The binder covers a patch of strands and adjoining loops on a UPF0033 domain-containing protein from Acetobacteraceae. The strands present alanines, a valine and threonines beside an arginine, with a proline-bearing loop at one edge of the patch and a mostly polar N-terminal stretch at another. The binder is an antibody Fv. All structures and binding effects here are computed, not measured, and may be mistaken.

Target sequence: MNDALMPEQHNGTSATALDITAEKCPMTFVRTRLALDVLAPGGLLAVRLMGEEPHRNVSRSARALGHSIVADTPQPDGSVVLTIRKKEASPTPA

Starting design: VH: QVQLVQSGAEVKKPGASVKVSCKASGYTFTNYDMHWVRQAPGQGLEWMGYISLLFSDIKYNEKFKGKATMTSDTSASTAYMELSSLRSDDTAVYYCARSGVTELYLDYWGQGTTVTVSS VL: DIVMTQSPSTLSASVGDRVTITCKASQSVSKYLAWYQQKPGKAPKLLISDATSLQSGVPSRFSGSGSGTEFTLTISSLQPDDFATYFCQQYKSLPWTFGQGTKLEIK

Predicted structure:
Amino acid sequence: MNDALMPEQHNGTSATALDITAEKCPMTFVRTRLALDVLAPGGLLAVRLMGEEPHRNVSRSARALGHSIVADTPQPDGSVVLTIRKKEASPTPA
Amino acid sequence: QVQLVQSGAEVKKPGASVKVSCKASGYTFTNYDMHWVRQAPGQGLEWMGYISLLFSDIKYNEKFKGKATMTSDTSASTAYMELSSLRSDDTAVYYCARSGVTELYLDYWGQGTTVTVSS
Amino acid sequence: DIVMTQSPSTLSASVGDRVTITCKASQSVSKYLAWYQQKPGKAPKLLISDATSLQSGVPSRFSGSGSGTEFTLTISSLQPDDFATYFCQQYKSLPWTFGQGTKLEIK
Repeated sequence: MNDALMPEQHNGTSATALDITAEKCPMTFVRTRLALDVLAPGGLLAVRLMGEEPHRNVSRSARALGHSIVADTPQPDGSVVLTIRKKEASPTPA
Repeated sequence: QVQLVQSGAEVKKPGASVKVSCKASGYTFTNYDMHWVRQAPGQGLEWMGYISLLFSDIKYNEKFKGKATMTSDTSASTAYMELSSLRSDDTAVYYCARSGVTELYLDYWGQGTTVTVSS
Repeated sequence: DIVMTQSPSTLSASVGDRVTITCKASQSVSKYLAWYQQKPGKAPKLLISDATSLQSGVPSRFSGSGSGTEFTLTISSLQPDDFATYFCQQYKSLPWTFGQGTKLEIK
């Protein structure tokens, strides 16, 4: 994927975003998990968060669920935008 | 083709207000940030603030808090900036400019709106 | 606020010349620096992002270098279309700030 972070959608569909800068753990991951759960496989979620602990917790937890962190971008106000790609669907067992 | 088209020039008296519009096309308006930059006659560029359409928040340069109010109408793909209590030193060209939410440089600019405040 | 200082303020040059414009930041901005070109009566146009990355559609005679506090914009062989004012801008820390500009004139 060579596209810029949160690039133009192929058909003009809006990207999915979540701002948890005002949240505290564990609500930071709870809200992120809920957003990822409703996302289509391979879809992108941009999460804006504040602080070292939410950064580590959300990153670690998303990876533990099989999703990938495709970007981790510091912001000038001290927040971070994590871009998370929802895992593809698992192959169906025979 | 990304395009930002601003409203026309304004001439105002001191104490009045002005609202400048910036209509976006050629991209998904709600995936980007919209910035406002001013340029006084013969002067350099000064960043005023942005509205993030993706995250629905606003950051102002402290210098312009209370002077500028940034809003948007996502159904019209249009950003607005209102300047209040105009003074002669508010005379400038006002630009809208786009950035990504992580690519924070200003990649596309409107043509500018000249606001003249006659004393 | 991070102060961006450009030098020179005005530069006279001829078509074909190699031109260098310098931008200094009052504190480190890492790679988060852009260069813009502005012609009279027109909006600025992005040339270079992240200190060195050439924007699509910008001629390869433009290049950027530097990081931290010192940055340069170089035009390897000046063309008639390049006479304009050039601004650097940092986007490391709020508020975003621009250099005062360098006016590049025909000589």

Numbering is sequential along each chain. Binder residues carry VH or VL, and unprefixed residues belong to the target. Each mutant is compared with its parent, the best design so far.

At the start, VH F55 rests on A17, R48 and V81, while VH D57 and VH K59 form salt bridges with R48 and D77, respectively. CDR-H1 follows the N-terminal stretch, CDR-H3 reaches T73, Q75 and V81, and VL L94 and VL W96 lie against P76.

## Mutant 1: VL K92→T

VL K92→T, compared with the parent, is predicted to reduce affinity for the target. The lysine, in CDR-L3, only grazes P76, and the mutant cannot be placed reliably on the target. So marginal a contact does not explain the loss. The lysine stays.

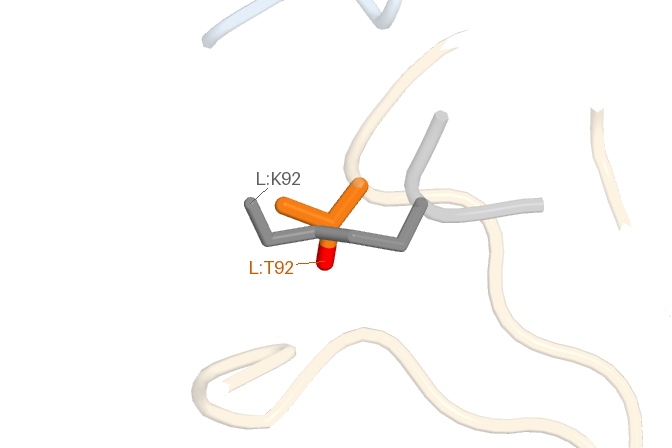
VL K92→T has no target residue near enough to draw; close-ups show the old side chain in gray, the new in orange and target residues in blue. The close-ups each come from a single predicted structure, whose polar contacts are dashed; the discussion ignores those that don't recur across predictions.

## Mutant 2: VH T30→Q + VL L94→I

Once VH T30→Q + VL L94→I is made, the modelled interaction is undermined. In the parent, VH T30 of CDR-H1 hydrogen-bonds to S14 and VL L94 of CDR-L3 leans on P76. The mutant's binding geometry is uncertain. Glutamine may overshoot the serine, or the β-branched isoleucine may fit the proline poorly. Neither is kept.

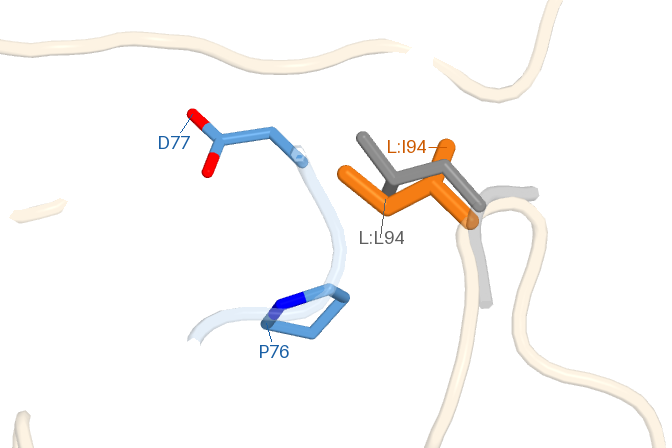
VL L94→I is shown with target P76 and D77.

## Mutant 3: VH N31→D

For VH N31→D, predicted affinity is similar to the parent's. Aspartate keeps this CDR-H1 position's hydrogen bond to the A15 backbone, plausibly because it has the same reach as asparagine. Hydrogen bonds from VH T28 to the G12 backbone and from VH Y32 to E8 disappear at no evident cost. The parent is unchanged.

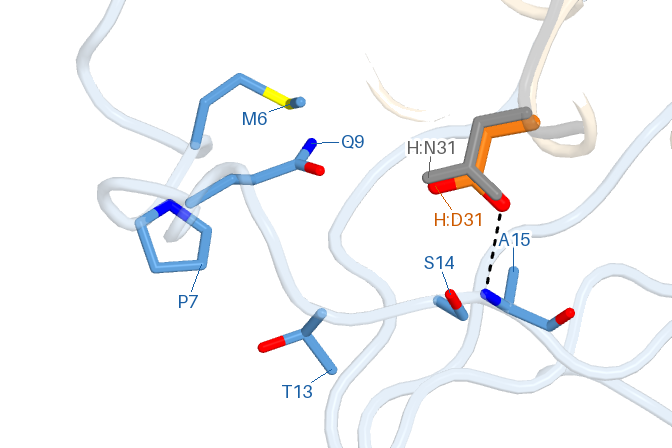
VH N31→D is shown among target residues including Q9, T13, S14 and A15.

## Mutant 4: VH V101→E + VL K92→V

The next mutant is VH V101→E + VL K92→V, and it is computed to bind far more loosely than the parent. VH V101, in CDR-H3, hydrogen-bonds to Q75 through its backbone, while VL K92 sits at the fringe of P76. No dependable complex emerges. A charged side chain may unseat that part of CDR-H3, but replacing VL K92 has already proved costly alone. Both mutations are dropped.

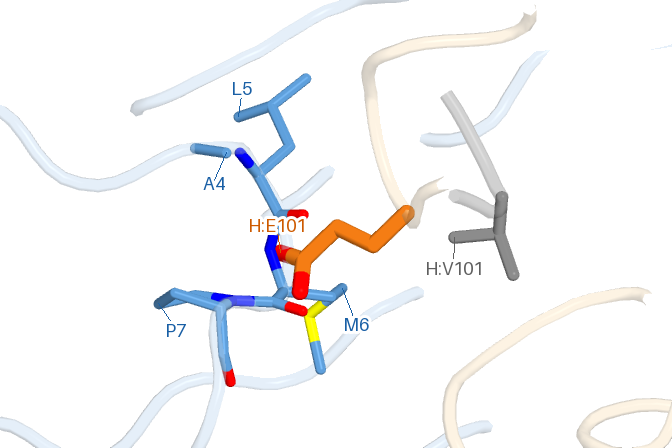
VH V101→E is laid onto the parent's pose, near target A4, L5, M6 and P7.

## Mutant 5: VH T102→D

Once VH T102→D is introduced, the Fv is predicted to become a far tighter binder. The CDR-H3 threonine lies against T73 and V81, whereas the aspartate touches A71 and hydrogen-bonds to T83. VH V101 now covers V81 and VH L104 gains T73 and Q75, although VH Y32 loses its bond to E8.

A carboxylate is a good acceptor for threonine hydroxyls, so the gain probably combines a better polar match with closer packing by the hydrophobic neighbours. This mutant becomes the parent.

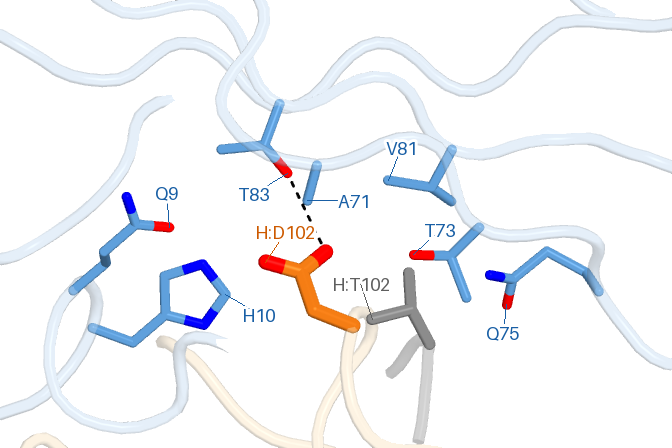
VH T102→D is shown with target residues including A71, T73, V81 and T83.

## Mutant 6: VL W96→L

VL W96→L is likely a major setback for predicted binding. The CDR-L3 tryptophan sits against P76, and with leucine the Fv finds no well-defined position. Aromatic faces pair well with proline rings, and a smaller aliphatic side chain probably cannot supply that surface. The tryptophan stays.

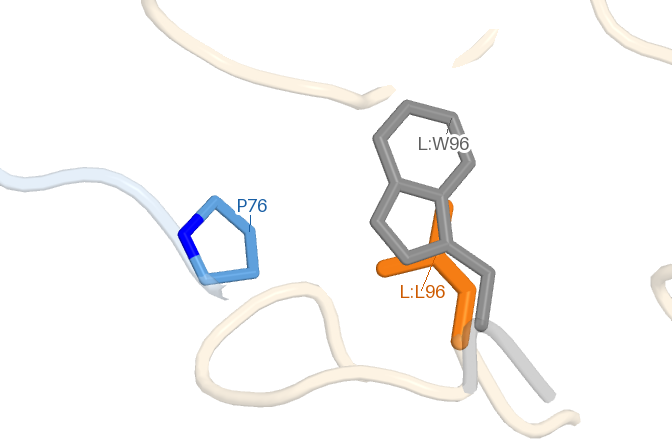
VL W96→L is shown beside target P76.

## Mutant 7: VH N31→Q

VH N31→Q, compared with the parent, is predicted to enhance affinity. Asparagine contacts S14 and hydrogen-bonds to the backbones of T13 and A15. Glutamine keeps S14 and A15, gives up T13 and bonds to Q9 through its own backbone.

The Fv shifts, bringing VH Y32 and the VH D102 backbone to Q9 as well, while VH L54 leaves A15 and VH V101 leaves V81. The extra methylene may let the Fv settle differently while still holding A15. The mutation is carried forward.

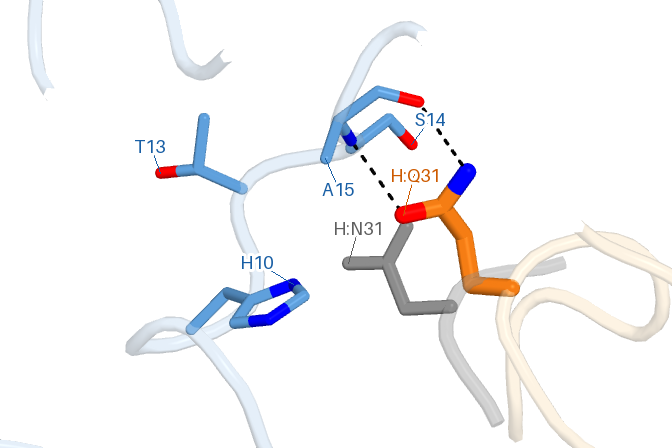
VH N31→Q is shown with target H10, T13, S14 and A15.

## Mutant 8: VH F55→E + VL K92→W

With VH F55→E + VL K92→W in place, the computed interaction is severely undermined. The parent's CDR-H2 phenylalanine spans A17, A46, R48 and V81, whereas VL K92 only brushes Q75 and P76. The mutant has no trustworthy placement. Glutamate probably suits this largely nonpolar patch badly despite the nearby R48, though the bulky tryptophan may also contribute. Neither is kept.

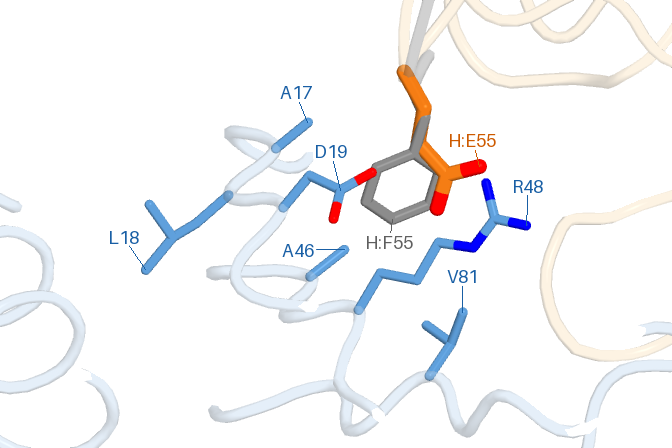
VH F55→E is overlaid on the parent's pose, with target residues including A17, A46, R48 and V81.

## Mutant 9: VH L104→P

For VH L104→P, expected affinity is about level with the parent's. The CDR-H3 leucine touches T73 and Q75, and proline retains only T73. VH V2 and VH R98 pick up P7 and VH V101 regains V81, while VH Q31 loses its bond to Q9. These exchanges may cancel out, and the parent keeps its leucine.

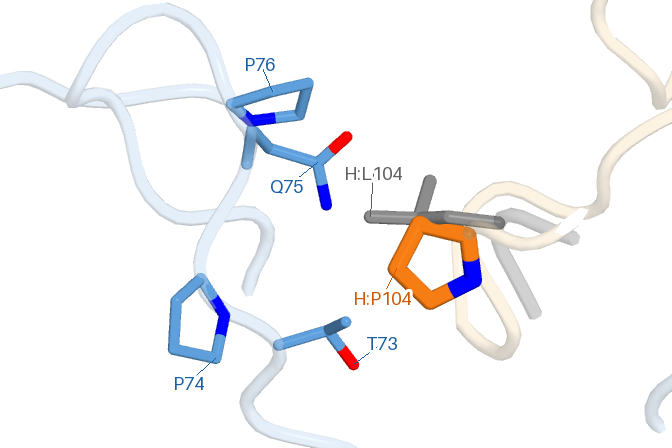
VH L104→P is shown with target T73, P74, Q75 and P76.

## Mutant 10: VH D102→G

Here the mutation is VH D102→G, and the result is a far looser predicted binder. In the parent, the aspartate hydrogen-bonds to H10 and T83, lies against H10 and A71, and reaches Q9 through its backbone. The glycine mutant yields no convincing complex. Removing the side chain probably both forfeits its bonds and loosens CDR-H3. The aspartate stays.

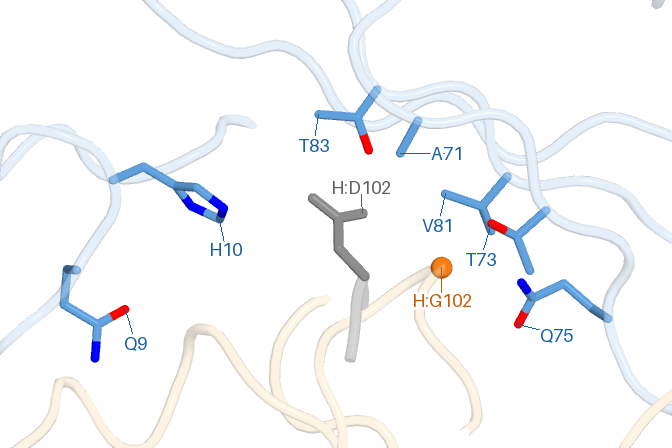
VH D102→G is shown with target residues including Q9, H10, A71 and T83.

## Mutant 11: VH Q31→D + VH D102→S

Once VH Q31→D + VH D102→S is introduced, the Fv is modelled as a much weaker binder. VH D31 still touches S14 but bonds to neither Q9 nor A15. VH S102 makes only a backbone hydrogen bond to T73, and VL L94 loses its backbone bond with P76.

Serine may be too short to bridge H10 and T83, but the pair also removes the favorable VH Q31, so the loss cannot be assigned to either alone. The parent stands.

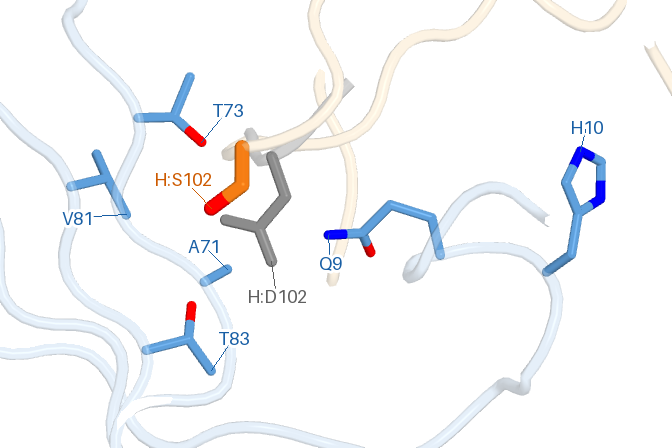
VH D102→S is shown with target residues including H10, T73 and T83.

## Mutant 12: VH L54→M + VH D102→Q

VH L54→M + VH D102→Q is likely a wash for predicted affinity. In CDR-H2, methionine adds A46 to the leucine's contact with A17. As the Fv shifts, VH Q102 gives up Q9 and H10, keeps A71 and T83, and adds hydrogen bonds to T73 and the V81 backbone. VH D57 moves close to the like-charged D77, which may offset these gains.

A neutral acceptor thus seems workable at VH 102, at least alongside this methionine. The parent is retained.

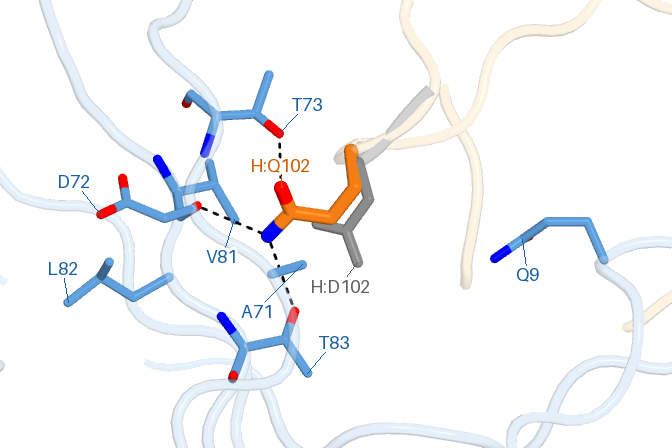
VH D102→Q is shown with target residues including A71, T73, V81 and T83.

## Mutant 13: VH M34→I + VL Y32→R

VH M34→I + VL Y32→R is predicted to enhance affinity over the parent. The CDR-L1 tyrosine hardly reaches P74, whereas arginine, a long and flexible donor, hydrogen-bonds to its backbone. VH 34 has no persistent target contact before or after. VH D102 gains a bond to T73, VH V101 meets V81 and VH L104 meets P76, while the VH contacts with Q9 are lost.

The arginine is the more visible explanation, but isoleucine could act indirectly on loop shape, and neither is tested alone. Both are carried forward.

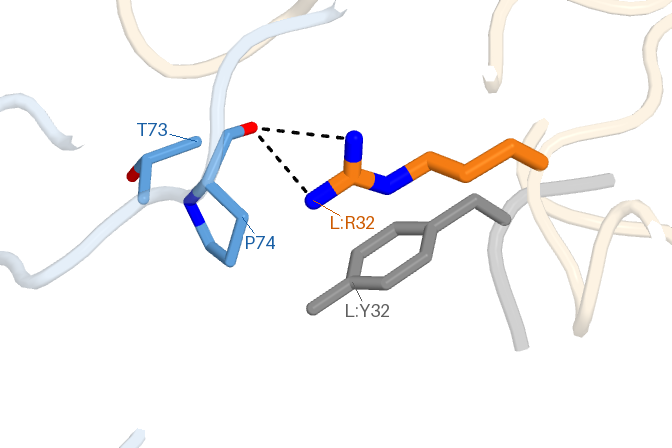
VL Y32→R is shown with target T73 and P74.

## Mutant 14: VH Q31→S + VL S53→N

Once VH Q31→S + VL S53→N is made, the predicted interaction weakens. VH S31 engages G12 in place of S14 and A15, and VL 53, in CDR-L2, makes no lasting contact in either form. CDR-H3 picks up N11, but VH D57 approaches the like-charged D19. Losing the hold on A15 and adding that repulsion may outweigh the new contacts. Both mutations are dropped.

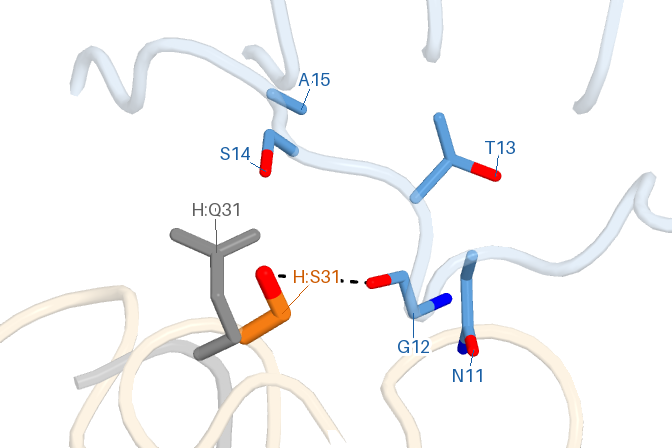
VH Q31→S is shown along target N11 through A15.

## Mutant 15: VH Q31→Y + VH F55→Q

For VH Q31→Y + VH F55→Q, computed affinity is far lower than the parent's. The pair replaces both the glutamine bonded to A15 and the ring covering A17, L18, A46, R48 and V81, and the mutant's position is left unresolved. As in mutant 8, a polar residue at VH 55 plausibly fails to cover that patch, though again a second mutation clouds the inference. The parent stands.

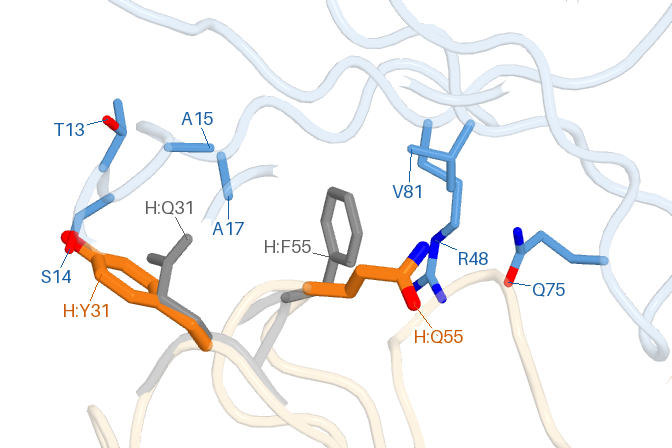
VH Q31→Y + VH F55→Q is laid onto the parent's pose, with target residues including S14, A15, A17, R48 and V81.

## Mutant 16: VL L94→M

The mutation under evaluation is VL L94→M, and it is expected to bind far more loosely than the parent. Methionine keeps the leucine's backbone hydrogen bond with P76 and its packing against P76 and D77. Elsewhere, VH D57 nears D19, VH V101 leaves V81 and VH D102 gains A71. These modest changes do not readily explain so large a drop. The leucine stays.

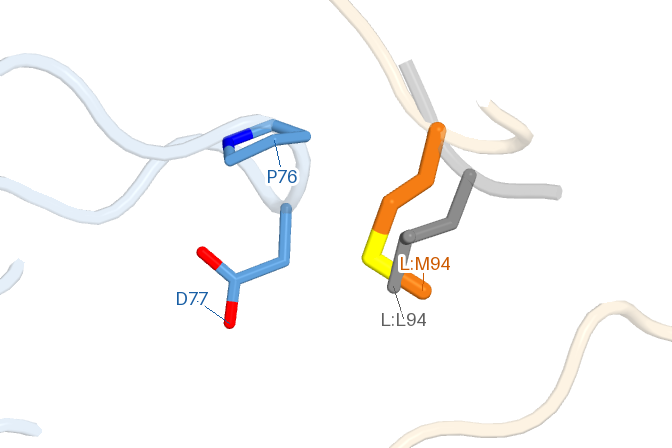
VL L94→M is shown with target P76 and D77.

## Mutant 17: VH D102→Y + VL S93→F

With VH D102→Y + VL S93→F introduced, the Fv becomes a weaker predicted binder. Tyrosine keeps a hydrogen bond to H10 and lies against P7, H10 and A71, but lacks the aspartate's bond to T73. VL 93, in CDR-L3, only skims P76 as either residue. Added bulk may not repay the lost bond to the strand, although the phenylalanine could share responsibility. Neither is kept.

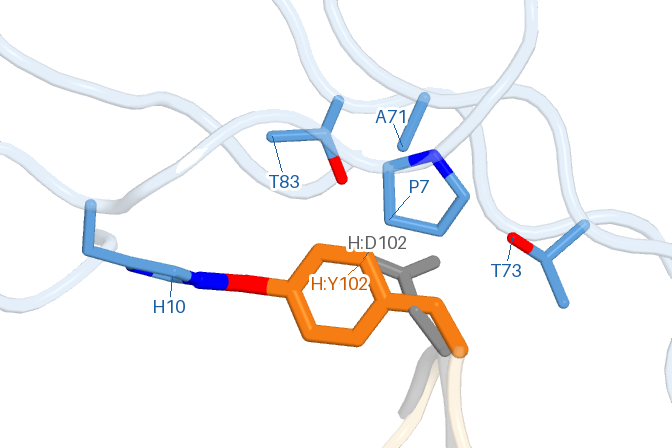
VH D102→Y is shown with target P7, H10, A71, T73 and T83.

## The resulting design

The best design is mutant 13, which carries VH N31→Q + VH M34→I + VH T102→D + VL Y32→R. It is predicted to bind far better than the starting Fv, and its interface is modelled with confidence.

Final design: VH: QVQLVQSGAEVKKPGASVKVSCKASGYTFTQYDIHWVRQAPGQGLEWMGYISLLFSDIKYNEKFKGKATMTSDTSASTAYMELSSLRSDDTAVYYCARSGVDELYLDYWGQGTTVTVSS VL: DIVMTQSPSTLSASVGDRVTITCKASQSVSKRLAWYQQKPGKAPKLLISDATSLQSGVPSRFSGSGSGTEFTLTISSLQPDDFATYFCQQYKSLPWTFGQGTKLEIK

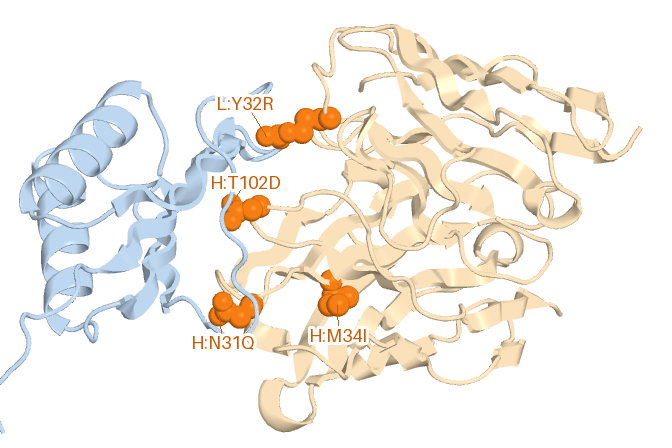
The whole final complex is shown with the target in pale blue, the binder in pale orange and side chains that differ from the start as orange spheres.

## What the target wants

The predictions favor two nonpolar anchors. One is an aromatic ring at VH 55 over A17, A46, R48 and V81. The other is VL W96 with VL L94 around P76, where even the hydrophobic replacements tried are very costly. Salt bridges from VH D57 to R48 and VH K59 to D77 accompany these anchors, though no mutant tests them.

Among polar contacts, the predictions favor a side chain at VH 102 that can hydrogen-bond to T73 or T83. Aspartate gives the largest single gain, and glutamine appears tolerable. They also favor glutamine at VH 31, holding the A15 backbone, and arginine at VL 32, reaching the P74 backbone, though the latter is supported only together with VH I34. VH 104 accepts leucine or proline.

The predictions argue against glycine at VH 102 and against replacing VL K92, despite its slight contact. On the weaker evidence of paired mutations, they also discourage serine or tyrosine at VH 102, polar residues at VH 55 and glutamate at VH 101. Shifts that bring VH D57 toward the acidic D19 accompany weaker predicted binding and are probably best avoided.